Target: the Mut7-C ubiquitin domain from Thermoflexus, numbered from 1: MIEIHLYGDLRRYIGQEDPRQDAVALLPYRPGTTVAEALRDLGVPLEEARHIFINGLYDPEGMRRALREGDRIGVFPQNMTMPHIRLFAPRATREG
Starting design, a nanobody numbered straight through from 1: EVQLVESGGGLVQAGGSLRLSCVASGIDYSLARMAWYRQPPGNERDWVATINTYGTNYADSVKGRFTVSRDNAKNTLYLQMNSLEPEDTATYYCWDINRGIWGQGTLVTVSS

This is the structural model for those sequences.
């Protein structure tokens, strides 16, 4: 099973507008499918899906990544600013 | 316990039509976010259509031929399939996007 977590205005594509509730769509895992294909299945326009997090980690190539069983995908819109999103990025990868 | 039961499958000639039903059983069931998938013989399950409170979305292969609808009073999701082709032969499943559950499937066979 795949979890697709939609943020910002993308929440409307699964009918969840209440900011107090999670905007999570559950999709069956299908081998060989990508994040982009999963979003298309949900009716999310790919040009609106700017930033992809896979299992909590930002992936700049996430749209093309093949899904794995149990994946949790975070999807942020293009109109959401990078400062709001950076909390999910792996900022602390440097030793310091 | 919630269950999804598909029906309406069968044998139909190319160019024909069928309407599939998916009946949800359980207390306080909602069909707010549902999908149809199909599994052709010897192949994996493919997405067909999604319905939520804001609209419907269809796979390119079925656009213009298939229509998803629901009757919330009857807790029933429908898939109207028109202009059927042999390539539409598959077991059709409904899927609950909120709960992550499948129905049992209903077989559609389209003969040439």
């Amino acid at each position: 099973m795949i979890e697709i977590h939609l943020y910002g205005d993308l929440r409307r594509y699964i009918g969840q507008e209440d900011p107090r509730q999670d905007a999570v769509a559950l999709l069956p895992y299908r081998p060989g499918t990508t994040v982009a294909e999963a979003l298309r299945d949900l009716g999310v326009p790919l040009e609106e899906a700017r930033h992809i997090f896979i299992n909590g980690l930002y992936d700049p190539e996430g749209m093309r990544r093949a899904l794995r069983e149990g994946d949790r995908i975070g999807v942020f819109p293009q109109n959401m600013t990078m400062p709001h999103i950076r909390l999910f990025a792996p900022r602390a990868t440097r030793e310091g | 316990e919630v269950q999804l039961v598909e029906s309406g499958g069968g044998l139909v000639q190319a160019g024909g039509s069928l309407r599939l039903s998916c009946v949800a059983s359980g207390i306080d069931y909602s069909l707010a976010r549902m999908a149809w998938y199909r599994q052709p013989p010897g192949n994996e399950r493919d997405w067909v259509a999604t319905i939520n409170t804001y609209g419907t979305n269809y796979a390119d292969s079925v656009k213009g031929r298939f229509t998803v609808s629901r009757d919330n009073a009857k807790n029933t999701l429908y898939l109207q399939m028109n202009s059927l082709e042999p390539e539409d032969t598959a077991t059709y499943y409904c899927w609950d996007i909120n709960r992550g559950i499948w129905g049992q499937g209903t077989l559609v066979t389209v003969s040439s």

Every structure and every verdict on binding below is computed; nothing here has been measured in a laboratory.

## Asparagine 57 to aspartate

Asn57 sits in the nanobody's CDR2, where its side chain hydrogen-bonds to the backbone of the target's Arg40. Is the substitution asparagine 57 to aspartate likely to hurt the interaction with the target?

Yes, it is predicted to hurt it badly, so the starting design remains the best design so far. The model finds no trustworthy placement for the mutant, so there are no new contacts to read. A likely reason is that a charged carboxylate cannot replace the hydrogen bonding of a neutral amide here.

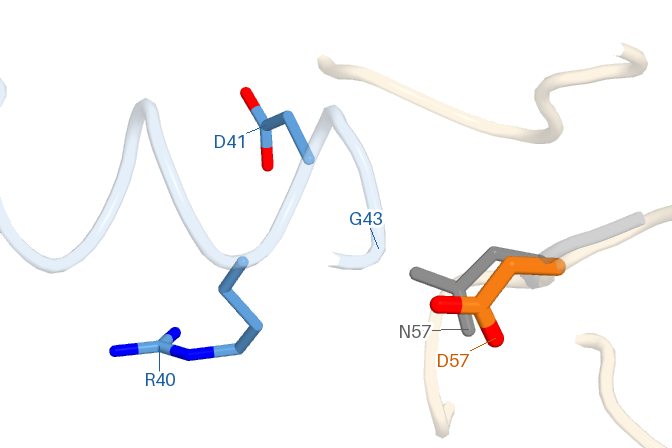
Asparagine 57 to aspartate near target residues Arg40, Asp41 and Gly43, with the old side chain gray, the new one orange and the target blue. The close-ups each come from a single predicted structure, whose polar contacts are dashed; some don't hold up in repeat predictions, and the text doesn't count them.

## Tyrosine 54 to arginine

Tyr54, also in CDR2, packs against Arg12 on a target helix. Say what tyrosine 54 to arginine does to the interaction, given that it puts one positive charge near another.

It is predicted to tighten the interaction, and this mutant becomes the best design so far. Arg54 lies close to Arg12, like charge near like charge, yet it packs on both Arg12 and Tyr13. Neighboring Thr53 also gains packing and a hydrogen bond at Gly15. The added contact probably outweighs the repulsion.

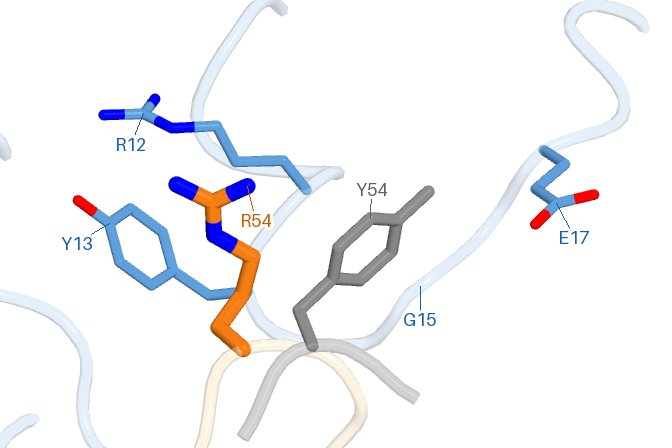
Tyrosine 54 to arginine, shown with target residues Arg12, Tyr13, Gly15 and Glu17.

## Glycine 100 to threonine

Gly100 is in CDR3 and only grazes the target's Met1 and Leu26. Is glycine 100 to threonine bad news for binding?

Yes, predicted binding suffers heavily, and the Arg54 design is kept. No reliable pose emerges, so the contacts cannot explain the loss. Glycine has no side chain, and one inference is that this spot has little room for one.

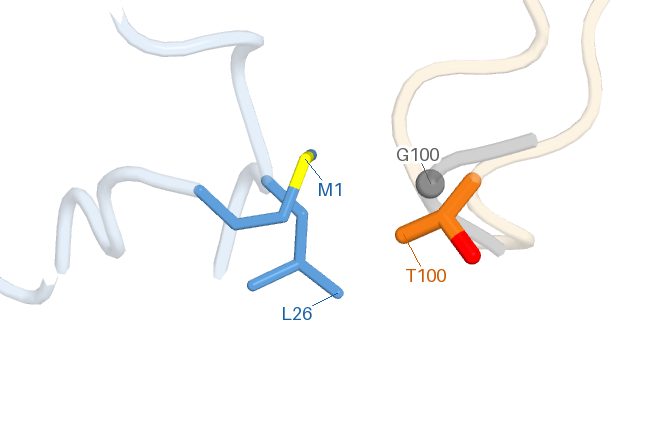
Glycine 100 to threonine beside target residues Met1 and Leu26.

## Glycine 100 to asparagine

The same glycine, with the same faint touch on Met1 and Leu26, now receives a polar amide. Is glycine 100 to asparagine likely to hurt the interaction?

Yes, the computed loss is again large, and the best design so far is unchanged. The mutant's position on the target cannot be modelled with confidence. Added bulk is again a plausible cause, though no contact shows it directly.

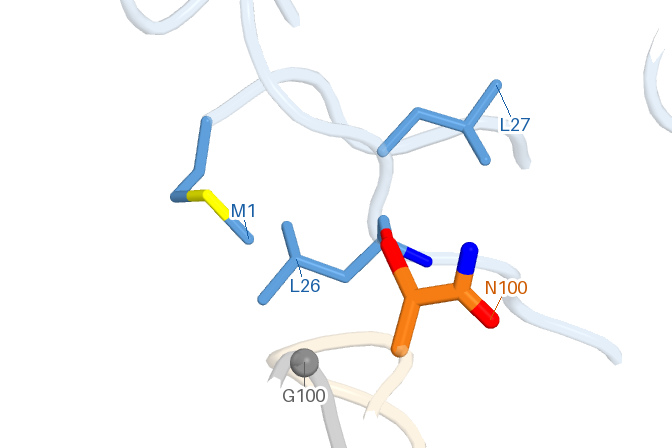
Glycine 100 to asparagine beside target residues Met1, Leu26 and Leu27.

## Asparagine 57 to leucine, with tryptophan 95 to tyrosine

Two substitutions arrive together. Asn57 hydrogen-bonds to the backbone of Arg40 and packs on Gly43. Trp95, in CDR3, hydrogen-bonds to the backbone of Leu26 and packs on Leu26, Leu27 and Pro28. Say what the pair does to the interaction.

It is predicted to loosen it greatly, and neither substitution is carried forward. Leu57 still packs on Gly43 but has lost the hydrogen bond, which a hydrocarbon side chain cannot make. Tyr95 keeps its hydrogen bond but no longer packs on Leu27. Contacts from Tyr37, Thr53 and Arg54 shrink too. The blame cannot be divided between the two changes.

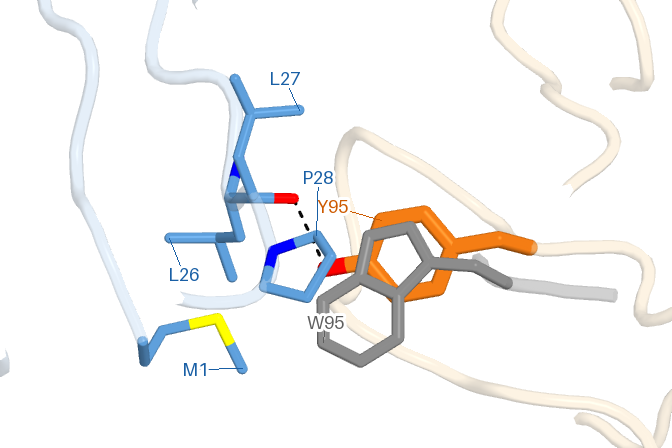
Tryptophan 95 to tyrosine, from the double mutant, near target residues Met1, Leu26, Leu27 and Pro28.

## Glycine 100 to serine

Serine is among the smallest side chains that could replace Gly100, which still just brushes Met1 and Leu26. Is glycine 100 to serine bad news for binding?

Yes, predicted binding drops sharply, and glycine stays. The model again offers no dependable pose. If space is the problem, even a small side chain seems to be too much.

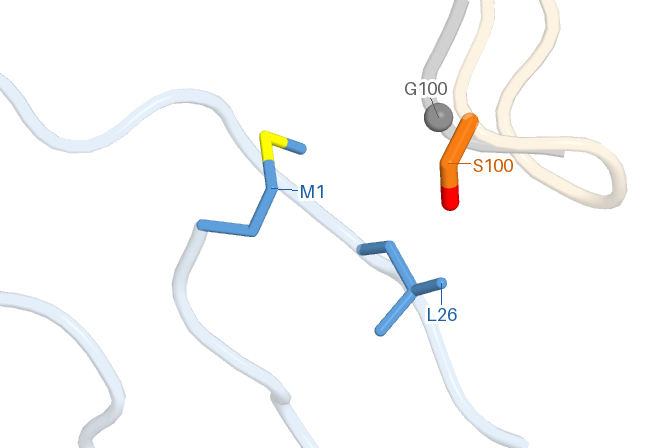
Glycine 100 to serine beside target residues Met1 and Leu26.

## Asparagine 57 to arginine, with isoleucine 97 to proline

Asn57 holds the Arg40 backbone and packs on Gly43. Ile97, in CDR3, packs on Ala25 and Leu42, and its backbone hydrogen-bonds with that of Leu26. Are these two substitutions together likely to hurt the interaction?

Yes, they are expected to hurt it severely, and the best design so far stands. No confident placement survives to show new contacts. Proline lacks the backbone N–H that other residues have, and Arg57 would bring positive charge toward Arg40. Either could contribute, but the test does not separate them.

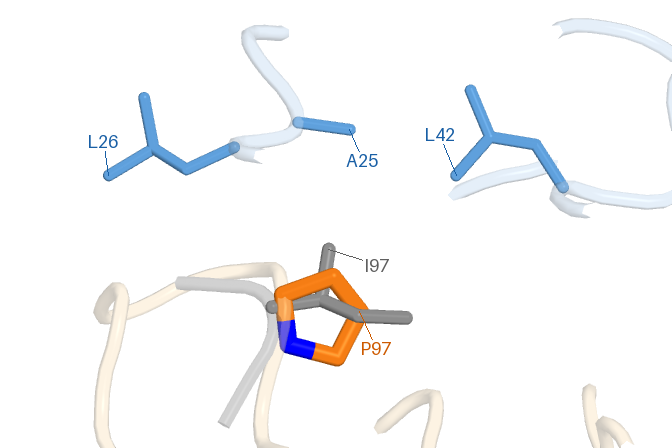
Isoleucine 97 to proline, from the double mutant, near target residues Ala25, Leu26 and Leu42.

## Glycine 100 to methionine

Here the slight contact of Gly100 with Met1 and Leu26 is offered a long, flexible, hydrophobic side chain. Say what glycine 100 to methionine does to the interaction.

It is predicted to loosen it greatly, so glycine is retained. The pose is not dependable enough to read contacts from. Hydrophobic character does not rescue this position, which fits the idea that size matters more than polarity.

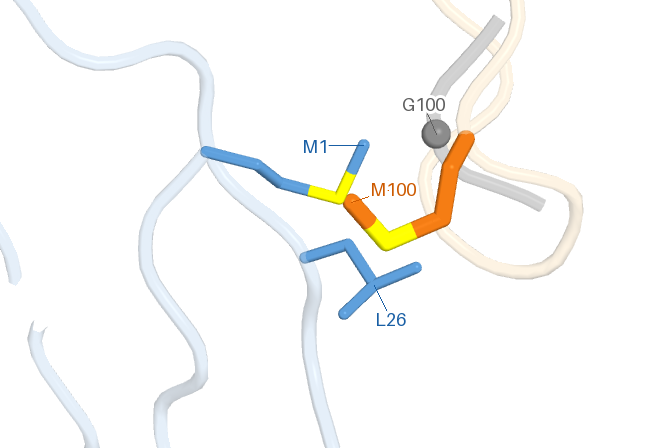
Glycine 100 to methionine, laid onto the earlier design's pose, beside target residues Met1 and Leu26.

## Tryptophan 95 to isoleucine

Trp95 combines a hydrogen bond to the Leu26 backbone with packing on Leu26, Leu27 and Pro28. Is tryptophan 95 to isoleucine bad news for binding?

Yes, predicted binding falls a long way, and tryptophan stays. The mutant has no pose firm enough to interpret. Isoleucine is greasy but smaller, and its side chain cannot hydrogen-bond, so it probably cannot do both of tryptophan's jobs.

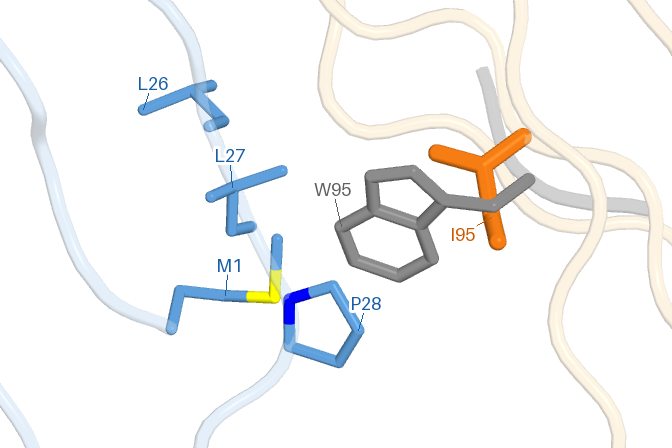
Tryptophan 95 to isoleucine near target residues Met1, Leu26, Leu27 and Pro28.

## Isoleucine 97 to valine, with glycine 100 to alanine

Both substitutions are modest in size. Ile97 packs on Ala25 and Leu42 and pairs its backbone with Leu26; Gly100 lightly touches Met1 and Leu26. Is the pair likely to hurt the interaction?

Yes, the predicted harm is large, and neither change is kept. The model cannot place this mutant reliably. Valine loses a little hydrophobic bulk and alanine adds a little where glycine had none, but which one matters more is unresolved.

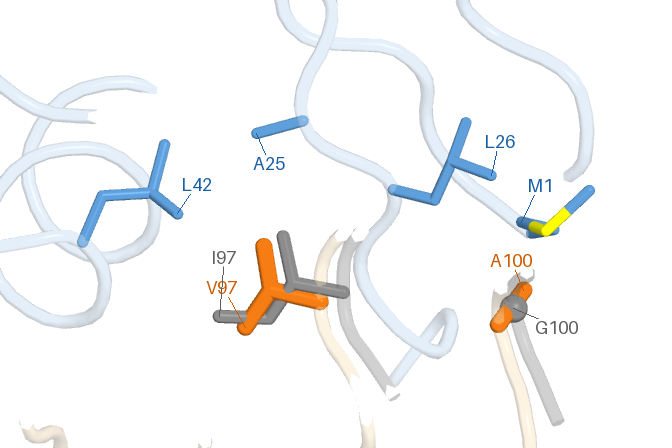
Isoleucine 97 to valine and glycine 100 to alanine near target residues Met1, Ala25, Leu26 and Leu42.

## Asparagine 52 to tryptophan

Asn52, in CDR2, packs on Tyr13 and hydrogen-bonds to the backbones of Tyr13 and Leu42, bridging two target helices. Say what asparagine 52 to tryptophan does to the interaction.

It is predicted to loosen it, and asparagine is retained. Trp52 still packs on Tyr13, but both hydrogen bonds are gone. Thr53 loses its contacts with Gly15, and Arg54 its packing on Arg12. The large ring probably displaces its neighbors while giving up the compact amide's polar contacts.

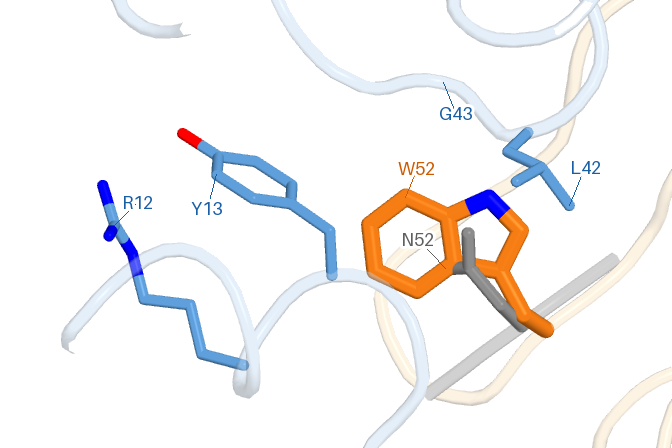
Asparagine 52 to tryptophan near target residues Arg12, Tyr13, Leu42 and Gly43.

## Asparagine 98 to leucine

Asn98, in CDR3, has only a faint contact with Leu26. Is asparagine 98 to leucine bad news for binding?

No, good news: binding is predicted to rise, and Leu98 joins Arg54 in the best design so far. The new side chain lightly touches Ile14, Val24 and Leu26. These contacts are slight, but a hydrophobic residue plausibly suits such hydrophobic neighbors better than a polar amide.

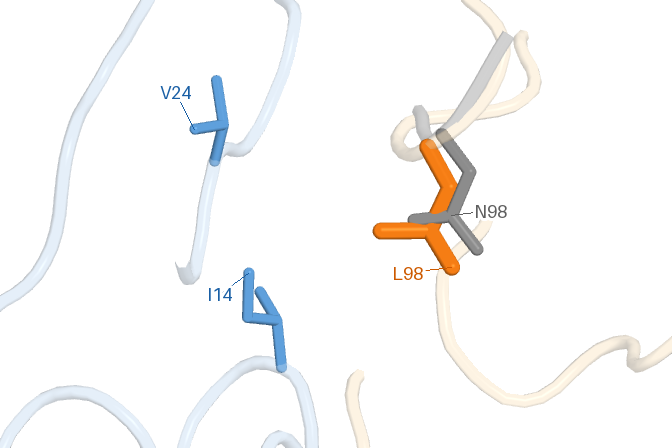
Asparagine 98 to leucine near target residues Ile14 and Val24.

## Arginine 54 to tryptophan

Arg54 packs on Arg12 and Tyr13 despite sitting near Arg12's matching charge. Is arginine 54 to tryptophan, which removes that clash of charges, likely to hurt the interaction?

Yes, it is predicted to weaken it, and arginine stays. Trp54 packs on the same two residues, so its own contacts do not explain the result. Nearby, Thr53 loses hydrogen bonds to the backbones of Arg12 and Gly15, while Asn52 exchanges packing on Tyr13 for a hydrogen bond there. The bulky ring may disturb this stretch of CDR2.

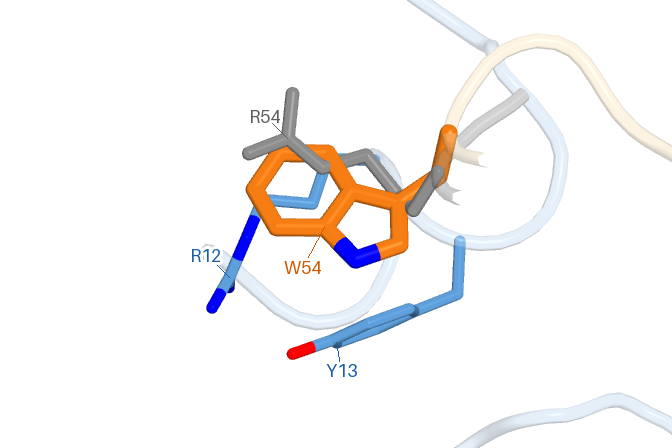
Arginine 54 to tryptophan near target residues Arg12 and Tyr13.

## Threonine 50 to tyrosine

Thr50, in CDR2, hydrogen-bonds to the backbone of Asp41 and packs on Leu42. Say what threonine 50 to tyrosine does to the interaction.

It is predicted to loosen it greatly, so threonine remains. Tyr50 packs on Ile14 and Leu42 but loses the hydrogen bond to Asp41. Asn52 and Thr53 also lose packing, on Tyr13 and Gly15. The larger side chain probably gains surface at the expense of a close local fit.

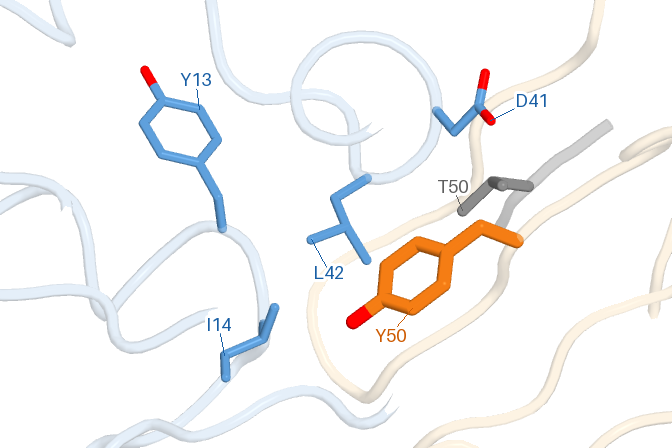
Threonine 50 to tyrosine near target residues Tyr13, Ile14, Asp41 and Leu42.

## Tryptophan 95 to valine

Trp95 still bonds to the Leu26 backbone and covers Leu26, Leu27 and Pro28. Is tryptophan 95 to valine bad news for binding?

Yes, predicted binding suffers heavily, and the best design so far does not change. There is no reliable pose to inspect. Like isoleucine, valine is hydrophobic but lacks tryptophan's size and its ability to hydrogen-bond.

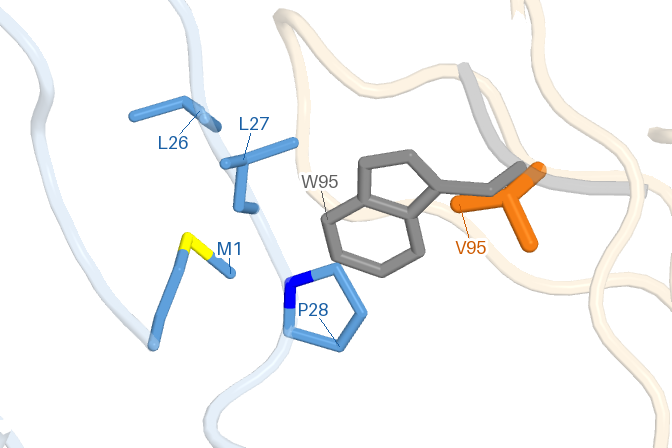
Tryptophan 95 to valine, laid onto the earlier design's pose, near target residues Met1, Leu26, Leu27 and Pro28.

## Leucine 98 to aspartate

Leu98 lightly touches Ile14, Val24 and Leu26. Is leucine 98 to aspartate likely to hurt the interaction?

Yes, it is predicted to hurt it, and leucine is kept. Asp98 touches only Val24 and Leu26, both faintly. Elsewhere contacts shift both ways: Trp95 newly packs on Met1, while Trp47 loses its hydrogen bond to the Asp41 backbone. A negative charge is probably a poor match for hydrophobic surroundings.

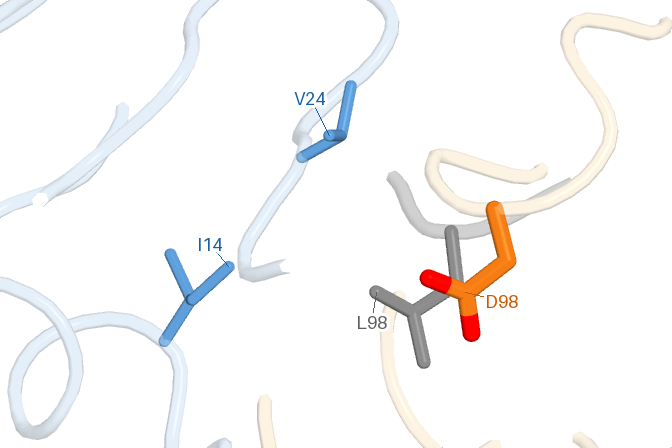
Leucine 98 to aspartate near target residues Ile14 and Val24.

## Asparagine 52 to phenylalanine

In the best design so far, Asn52 packs on Tyr13 and hydrogen-bonds to the Leu42 backbone. Say what asparagine 52 to phenylalanine does to the interaction.

It is predicted to loosen it greatly, and asparagine stays. Phe52 makes only faint contact with Tyr13, Leu42 and Gly43. Arg33 gains a hydrogen bond to Gly15, but Trp47 and Thr53 each lose one. Phenylalanine's side chain cannot hydrogen-bond, and its ring seems not to earn compensating contact.

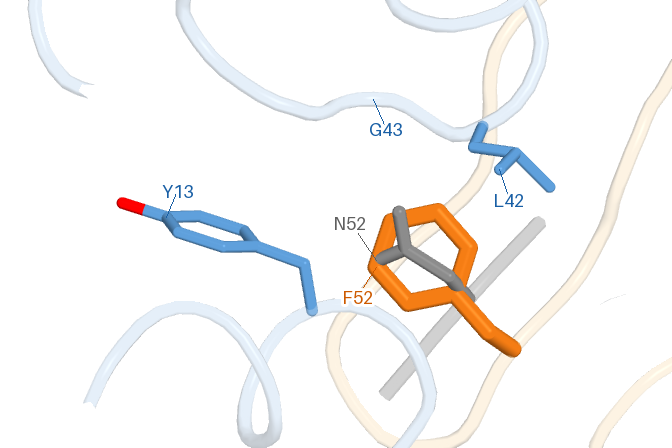
Asparagine 52 to phenylalanine near target residues Tyr13, Leu42 and Gly43.

## Arginine 33 to alanine, with threonine 53 to alanine

Arg33, in CDR1, packs on Ile14 and hydrogen-bonds to its backbone. Thr53, in CDR2, hydrogen-bonds to the backbones of Arg12 and Gly15 and packs on Gly15. Is trimming both to alanine bad news for binding?

No, the news is good: binding is predicted to improve, and both alanines are carried forward. Ala33 still packs on Ile14. Ala53 also packs there, and its backbone hydrogen-bonds with that of Tyr13. Leu98 now packs on Ile14, and Asn52 gains a hydrogen bond to Gly43. Smaller side chains may allow a closer fit, but the two effects cannot be separated.

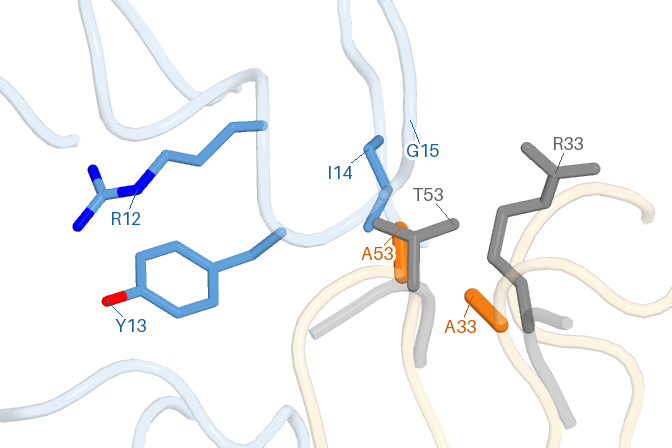
Arginine 33 to alanine and threonine 53 to alanine near target residues Arg12, Tyr13, Ile14 and Gly15.

## Asparagine 52 to aspartate

Asn52 now packs on Tyr13 and hydrogen-bonds to the backbones of Leu42 and Gly43. Is asparagine 52 to aspartate, nearly identical in size, likely to hurt the interaction?

Yes, the predicted damage is large, and asparagine stays. No trustworthy pose remains. Since size hardly changes, the new charge and the loss of the neutral amide are the likelier causes.

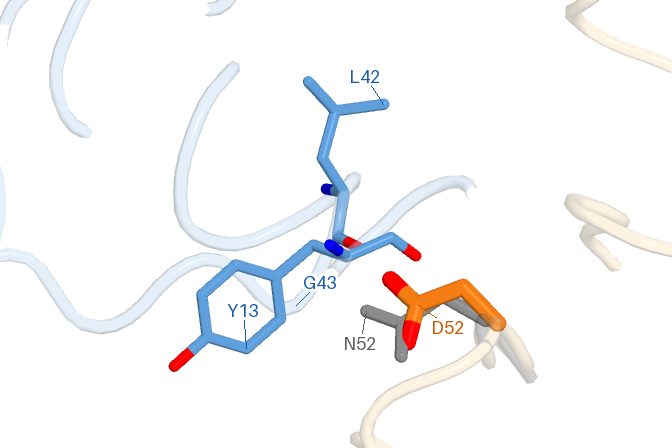
Asparagine 52 to aspartate, laid onto the earlier design's pose, near target residues Tyr13, Leu42 and Gly43.

## What this target wants from a binder

The overall best design carries arginine 54, leucine 98, alanine 33 and alanine 53, and is predicted to be far better than the starting design.

Final design: EVQLVESGGGLVQAGGSLRLSCVASGIDYSLAAMAWYRQPPGNERDWVATINARGTNYADSVKGRFTVSRDNAKNTLYLQMNSLEPEDTATYYCWDILRGIWGQGTLVTVSS

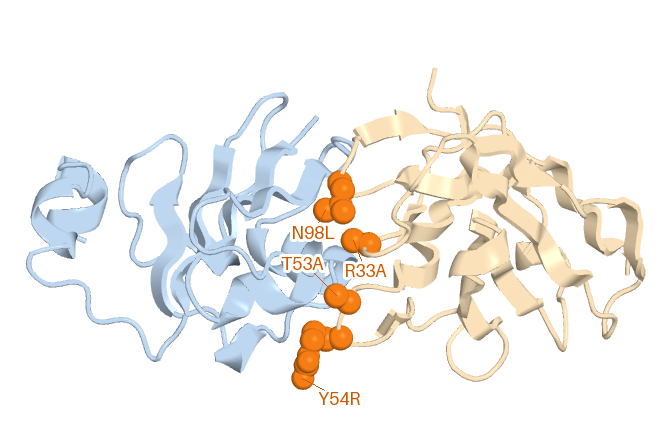
The whole final complex, with the target pale blue, the nanobody pale orange and the side chains that differ from the start as orange spheres.

The predictions favor a large aromatic at position 95, where tryptophan covers Leu26, Leu27 and Pro28 and bonds to the target's backbone. Isoleucine and valine both fail there; tyrosine was tried only alongside another change. Isoleucine 97 looks worth keeping for its packing on Ala25 and Leu42, though it too was altered only in pairs. Position 100 favors glycine: threonine, asparagine, serine and methionine each lose heavily on their own.

In CDR2, the predictions favor compact, neutral, hydrogen-bonding side chains: asparagine at 52 and 57, and threonine at 50. Avoid aspartate at 52 or 57 and bulky aromatics at 50 or 52. Position 54 favors arginine over tyrosine or tryptophan, even beside the target's Arg12.

Near Ile14, the predictions favor leucine at 98 over asparagine or aspartate, and small alanines at 33 and 53, at least as a pair. Framework residues Tyr37, Trp47 and Trp102 also contact the target, but none was varied, so their importance remains open.